# Editing a minibinder against ribosomal protein bS18

The target is small ribosomal subunit protein bS18 from Actinomycetes.

Target sequence: MPSERRTRDRKPPRRFANPLGEADHVDYKDVDLLRRFLSEKGKIRSRRVTRITARQQRLVAAAVKNAREMALLPYPGPHSGR

Starting binder: SEEEKRRKKLDELFLALARVVRKQPKARKETRDLLLKYQKKPKTKKGAKKTAKSLKKIYDRYQKKYHDDSKDAREFKRRLKKVLQ

Backbone model:
């Protein structure tokens, strides 16, 4: 490549890469990753937003359940009244 | 790798303890805090055993009080043995 013309100047179409790529497991300890799949209320976001496969969605759900069990992530938003 | 295998065994050991102590807020918090403390440490064999011994202390204190003979308690002991060997 003659002088790396930075790819920053060429913007590809709005094609969202799957943030998990080809992953076939999800680590429950990776709370920063898991939070990207949760809403502000702590609910798992829909696949429409996350752009992951159905299989990966199930893996994320399982990891989130484990993380909640470990008290690393909240359960879906408590109602007010607290 | 051997480090990855040790890390996975520890991950499962933490979950197993969380299931044992889930109704006991103090023990749950201790287990969580221990996980956060050791999450970034190298998973050497000595480090893994040290972590497992700390989990055992939480479990033993819990068992002195509750004498839990559940499947979850037996599963934790089984996994603990594997890490300590």
């Amino acid at each position: 490549m003659p002088s790396e013309r930075r790819t920053r100047d060429r913007k590809p179409p709005r094609r969202f890469a799957n943030p998990l790529g080809e992953a076939d497991h999800v680590d429950y300890k990776d709370v920063d990753l898991l939070r990207r799949f949760l809403s502000e209320k702590g609910k798992i976001r829909s696949r429409r937003v996350t752009r992951i496969t159905a299989r990966q969605q199930r893996l994320v759900a399982a990891a989130v359940k484990n993380a909640r069990e470990m008290a690393l992530l909240p359960y879906p938003g408590p109602h007010s009244g607290r | 790798s051997e480090e990855e295998k040790r890390r996975k065994k520890l991950d499962e050991l933490f979950l197993a303890l969380a299931r044992v102590v889930r109704k006991q807020p103090k023990a749950r918090k201790e287990t969580r805090d221990l996980l956060l403390k050791y999450q970034k440490k190298p998973k050497t064999k000595k480090g893994a055993k040290k972590t497992a011994k700390s989990l055992k202390k939480i479990y033993d204190r819990y068992q002195k009080k509750y004498h839990d003979d559940s499947k979850d308690a037996r599963e934790f002991k089984r996994r603990l043995k594997k890490v300590l060997q």

All structures and binding effects here are computational predictions, not experimental findings.

## L15→V + R32→E + L35→F + L36→Y

Quick check on this candidate: gain, loss or wash?

Prediction: Loss, relative to the starting design, our first baseline.

Binder R32 hydrogen-bonds to the target's A71 backbone, whereas glutamate, unable to donate that bond, only grazes A71. Y36 largely loses leucine's contact with target L72, and the salt bridge from binder R19 to target E69 disappears. V15 and F35 reach additional target residues, apparently without compensating.

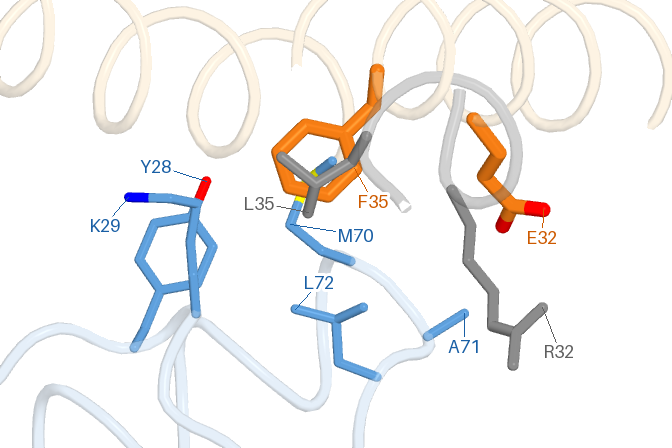
Binder edits L35→F and R32→E, old side chains gray and new ones orange, with target Y28, K29, M70, A71 and L72 in blue. Dashes in these pictures mark polar contacts in a single prediction; the discussion ignores those that don't recur across predictions.

## F14→M + R22→N + L35→M + L36→I

Would this candidate bind better or worse?

Prediction: Much worse.

In the baseline, binder F14, L35 and L36 cover the target's hydrophobic M70 and L72, while R22 brushes target E69. The candidate has no reliable placement, so the damage cannot be traced to one edit.

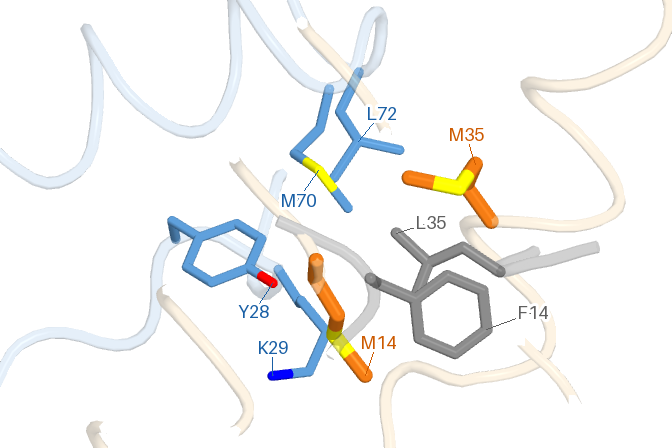
L35→M and F14→M beside target Y28, K29, M70 and L72.

## F14→M + T31→W

What is the expected effect of this pair on binding?

Prediction: Expected to diminish it sharply.

Binder F14 rests against target M70, which T31 only skims. No dependable pose emerges. Losing the aromatic ring or crowding the site with tryptophan could each be responsible.

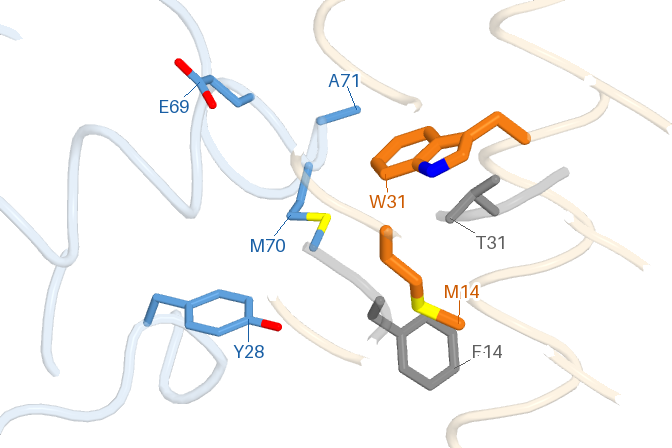
F14→M and T31→W near target Y28, E69, M70 and A71.

## F14→M + R19→K + R28→N + R32→L

Gain, loss or wash for these edits?

Prediction: A large loss.

Besides the ring against target M70, this candidate replaces binder arginines that bond to target E69 and the backbone of R68, E69 and A71. Its position is uncertain, perhaps because so many anchors change together.

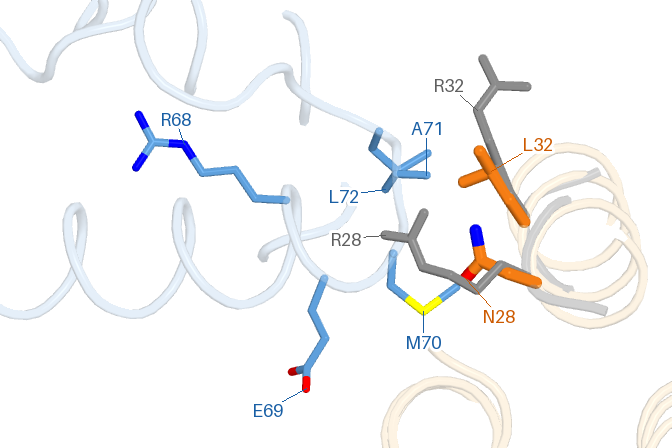
R32→L and R28→N, overlaid on the baseline pose near target R68 to L72.

## D11→W

Would binding be better or worse after D11→W?

Prediction: Far worse.

Binder D11, in helix 1, forms a salt bridge with target K29 and a backbone hydrogen bond with target Y28. Tryptophan yields no trustworthy pose. A small acid seems to suit this spot, despite the like charge of nearby target D27.

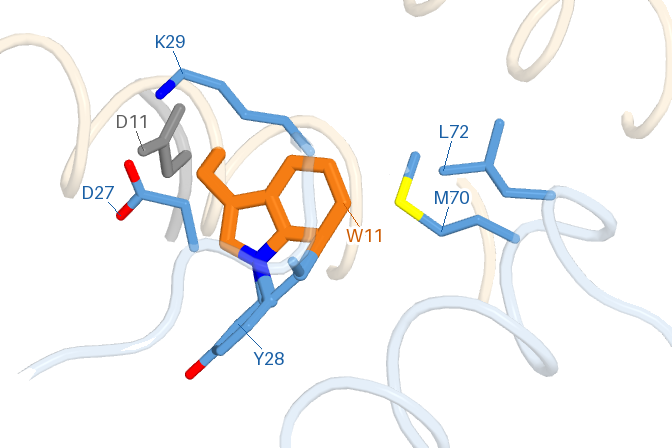
D11→W beside target D27, Y28 and K29.

## K29→Y

What should K29→Y do to binding?

Prediction: Expected to enhance it.

The binder's own K29, in helix 2, has no steady target contact. Tyrosine lies against target A71, plausibly because its ring offers that small nonpolar residue a broad surface. Binder A18 also meets target M70 and binder R19 hydrogen-bonds to target N66, although binder Q39 loses a hydrogen bond. This candidate becomes the baseline.

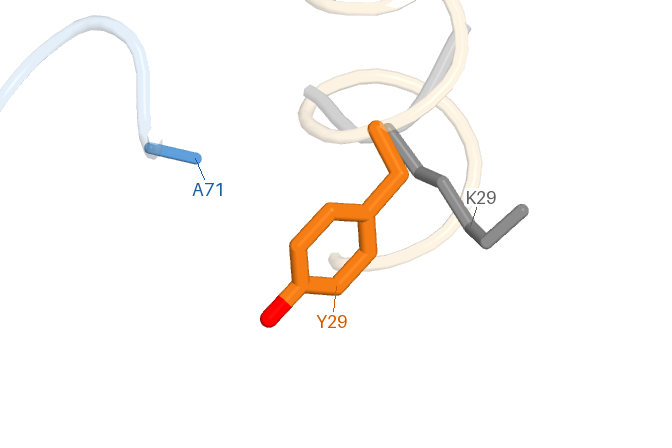
K29→Y beside target A71.

## D11→N + A18→I + R19→F + L36→Q

Is this set a gain, a loss or a wash?

Prediction: A heavy loss.

The edits remove the binder charges paired with target K29 and E69, add bulk beside target M70, and make position 36 polar. The complex cannot be modelled with confidence, and losing both salt bridges is one plausible cause.

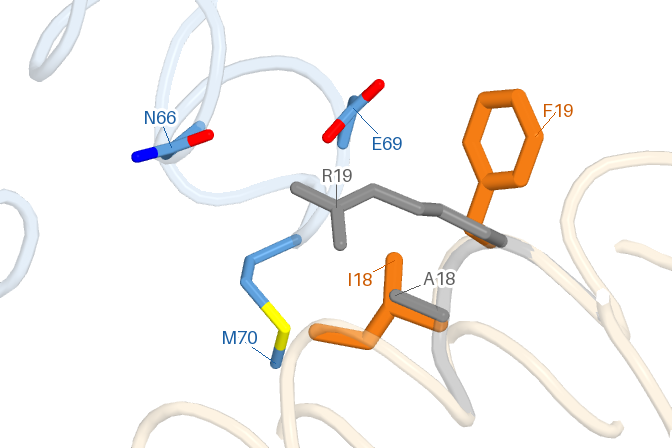
R19→F and A18→I, overlaid on the baseline pose near target N66, E69 and M70.

## Q39→M + K41→L

Better or worse binding after this pair?

Prediction: Better.

Like the glutamine before it, binder M39 leans on target K29, and its nonpolar side chain may better suit the lysine's hydrocarbon stem. Binder loop position 41 makes no lasting contact either way, and binder L35 loses touch with target K29. Neither edit is tested alone, and both enter the baseline.

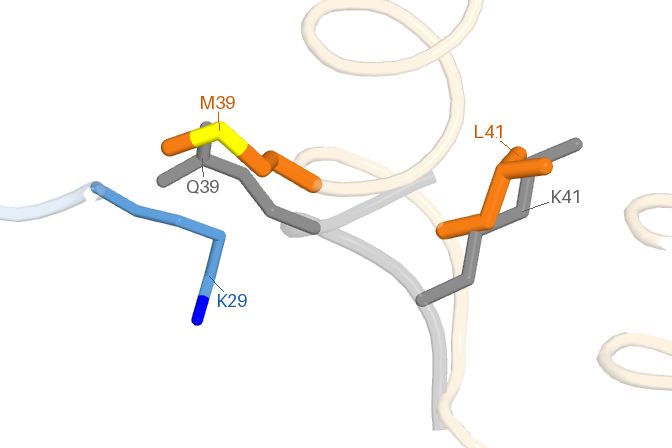
Q39→M and K41→L, shown with target K29.

## R28→L + D69→K + D72→H + K82→E

What effect on binding is expected here?

Prediction: An improvement.

Binder L28 keeps the arginine's contact with target A71 but gives up its hydrogen bond to the target's R68 backbone. The other edited binder positions stay clear of the target. The contacts do not explain the gain, and the whole set is carried forward.

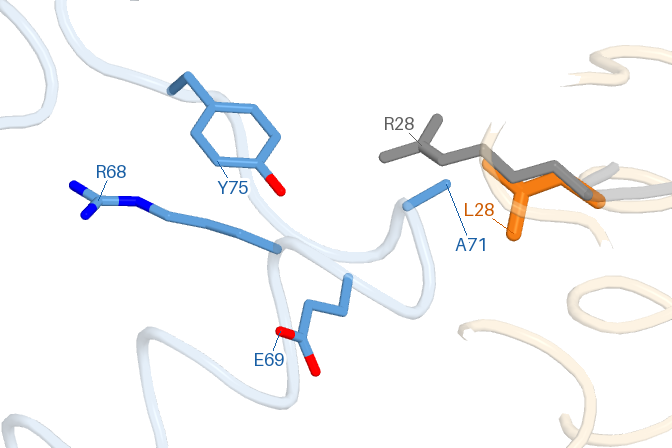
R28→L near target R68, E69, A71 and Y75.

## F14→V

Quick check on F14→V: gain, loss or wash?

Prediction: A large loss.

Binder V14 still touches target M70, but binder D11 no longer nestles against target Y28. Valine probably fills too little of the space that the ring occupies. This also casts suspicion on F14→M, shared by several earlier candidates with much weaker predicted binding.

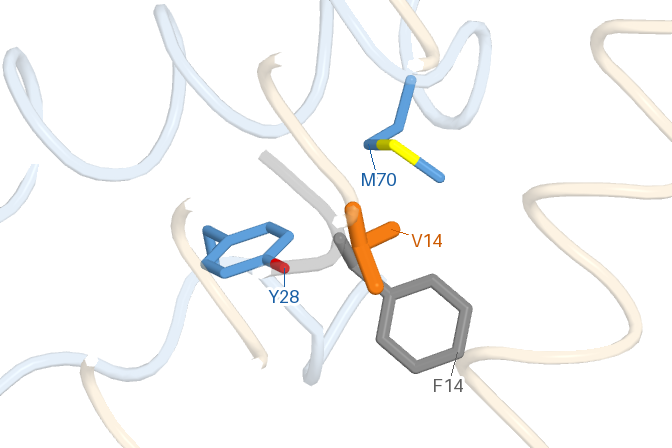
F14→V beside target Y28 and M70.

## L41→E

Would the binder do better or worse with L41→E?

Prediction: Neither, binding should be similar.

Neither side chain at this binder loop position engages the target steadily. That indifference hints that Q39→M supplied the earlier pair's gain. The baseline keeps L41.

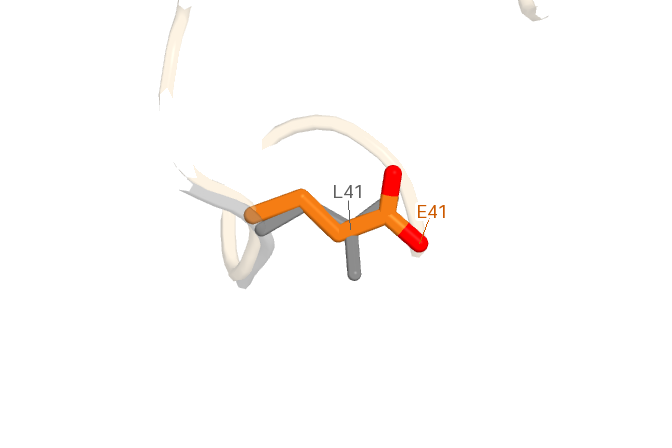
L41→E, with no target residue close enough to draw.

## L15→F

How is L15→F expected to affect binding?

Prediction: It should weaken it greatly.

Binder F15 meets the same target residues as leucine: Y28, N66 and M70. However, binder D11 loses its backbone hydrogen bond with Y28, suggesting that the bigger ring pushes the neighbouring contacts out of place.

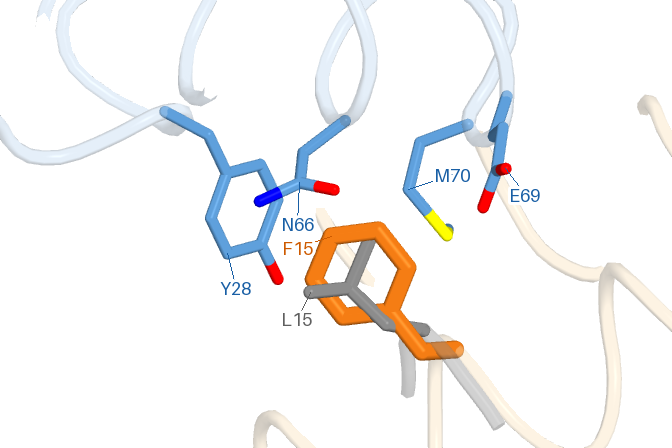
L15→F among target Y28, N66, E69 and M70.

## L35→A

Gain, loss or wash for L35→A?

Prediction: Loss.

From helix 2, binder L35 spans target K29 and M70. Alanine scarcely reaches either, and binder D11 also sits less snugly against target K29. The short side chain likely leaves a gap.

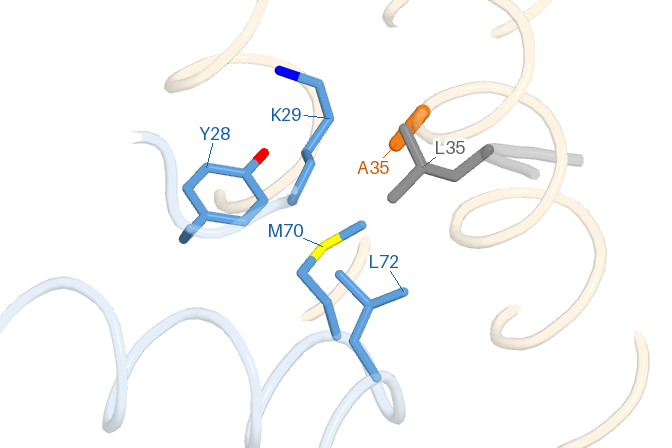
L35→A near target Y28, K29, M70 and L72.

## L35→T

Would binding be better or worse after L35→T?

Prediction: Worse.

Threonine retains leucine's contacts with target K29 and M70, so contacts alone do not explain the drop. Being smaller and partly polar, it may cover this greasy surface less well.

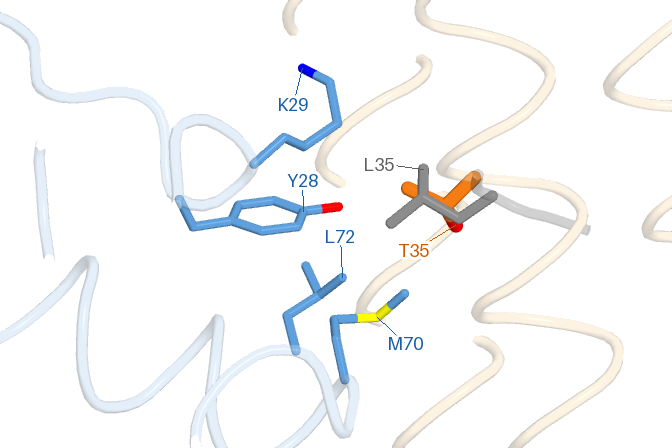
L35→T near target Y28, K29, M70 and L72.

## D11→W + R32→W

What is the expected effect of these tryptophans?

Prediction: Greatly diminished binding.

The binder loses D11's salt bridge to target K29 and replaces R32, which lies along target A71 and L72. No clear binding mode results. D11→W does this alone on the starting design, so little can be inferred about W32.

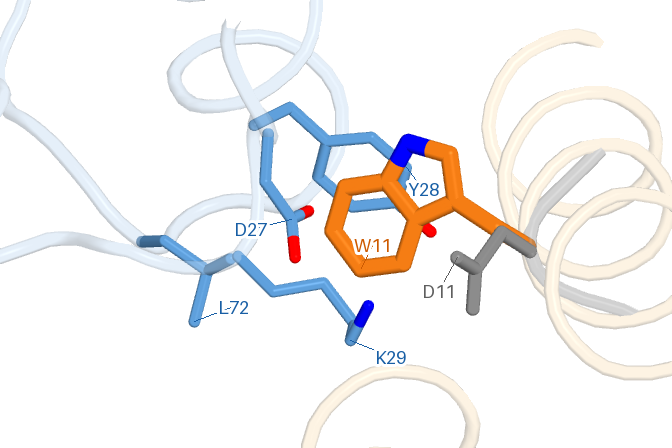
D11→W, overlaid on the baseline pose near target D27, Y28, K29 and L72.

## L15→Y + R19→K + R32→E + L35→R

Do these edits add up to a gain, a loss or a wash?

Prediction: A severe loss.

The pose is unresolved. Binder Y15 may crowd its site as phenylalanine seems to, while R35 brings positive charge toward target K29. The binder arginines at target E69 and A71 also change, so no single cause stands out.

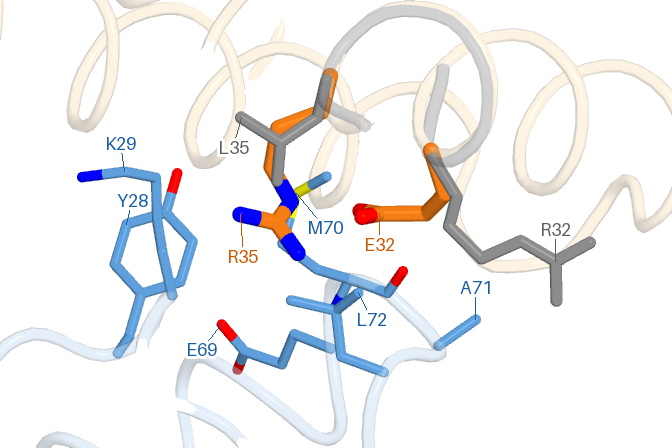
L35→R and R32→E, overlaid on the baseline pose near target Y28, K29 and E69 to L72.

## F14→V + R19→F

Would this pair bind better or worse?

Prediction: Much worse.

F14→V is already costly alone, and binder F19 cannot reproduce arginine's bonds to target N66 and E69. With both edits the binder finds no convincing placement, consistent with a further cost at position 19.

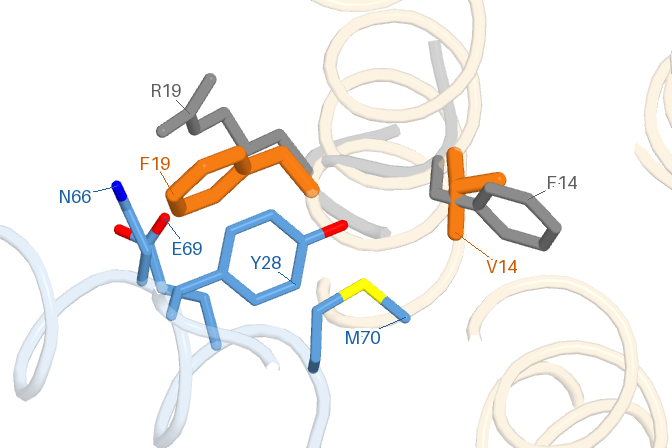
R19→F and F14→V, overlaid on the baseline pose near target Y28, N66, E69 and M70.

## L15→V

What effect should L15→V have on binding?

Prediction: Little or none.

Binder V15 preserves the contacts with target Y28, N66 and M70, though binder L28 slips off target A71. This site seems to accept a smaller aliphatic side chain more readily than a ring. The baseline keeps L15.

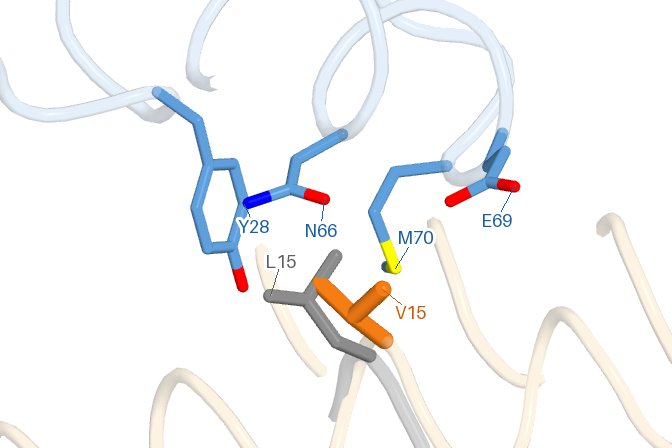
L15→V among target Y28, N66, E69 and M70.

## A18→S + R19→L

Quick check on this pair: gain, loss or wash?

Prediction: A large loss.

Binder S18 still contacts target M70, now with a polar group. Binder L19 touches target E69 but forms neither arginine's salt bridge there nor its hydrogen bond to target N66. Those missing bonds are a likely cause, though serine may contribute.

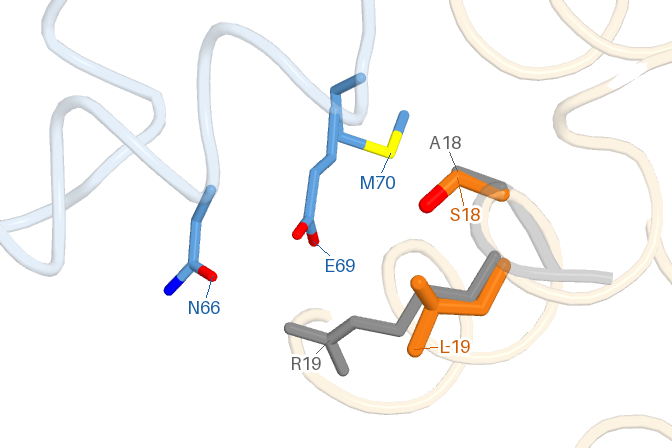
A18→S and R19→L beside target N66, E69 and M70.

## The resulting design

The best design carries R28→L + K29→Y + Q39→M + K41→L + D69→K + D72→H + K82→E. It is predicted to bind far better than the start, with a confidently modelled interface.

Final binder: SEEEKRRKKLDELFLALARVVRKQPKALYETRDLLLKYMKLPKTKKGAKKTAKSLKKIYDRYQKKYHDKSKHAREFKRRLKEVLQ

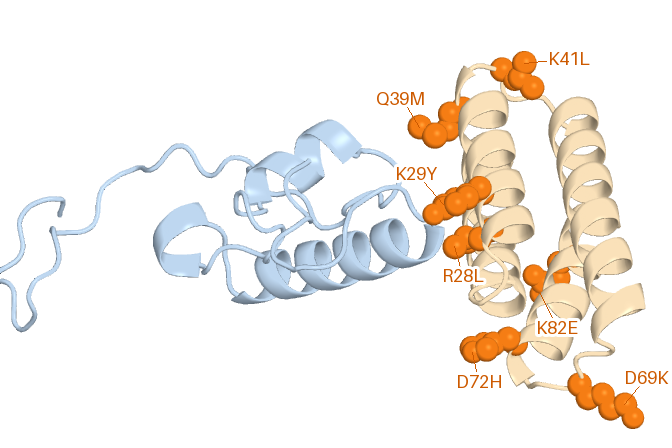
The final complex, target pale blue and binder pale orange, with side chains that differ from the start as orange spheres.

## What this target wants from a binder

The predictions favor a close-fitting hydrophobic patch around target M70, flanked by salt bridges. On binder helix 1, that means the F14 ring, an aliphatic leucine or valine at 15, and A18 alongside. Acidic D11 pairs with target K29, and R19 bonds to target N66 and E69, although R19 is only ever edited in combination.

On binder helix 2, they favor a full-sized leucine at 35 and tyrosine at 29, against target A71. L28 and R32 also cover A71, and M39 lies along target K29, but their individual worth is less certain. Binder loop position 41 accepts leucine or glutamate.

The predictions argue against tryptophan at binder position 11, valine at 14, a ring at 15, and small or polar side chains at 35. Keeping contact with the same target residues is not enough, since size and chemistry appear to matter too.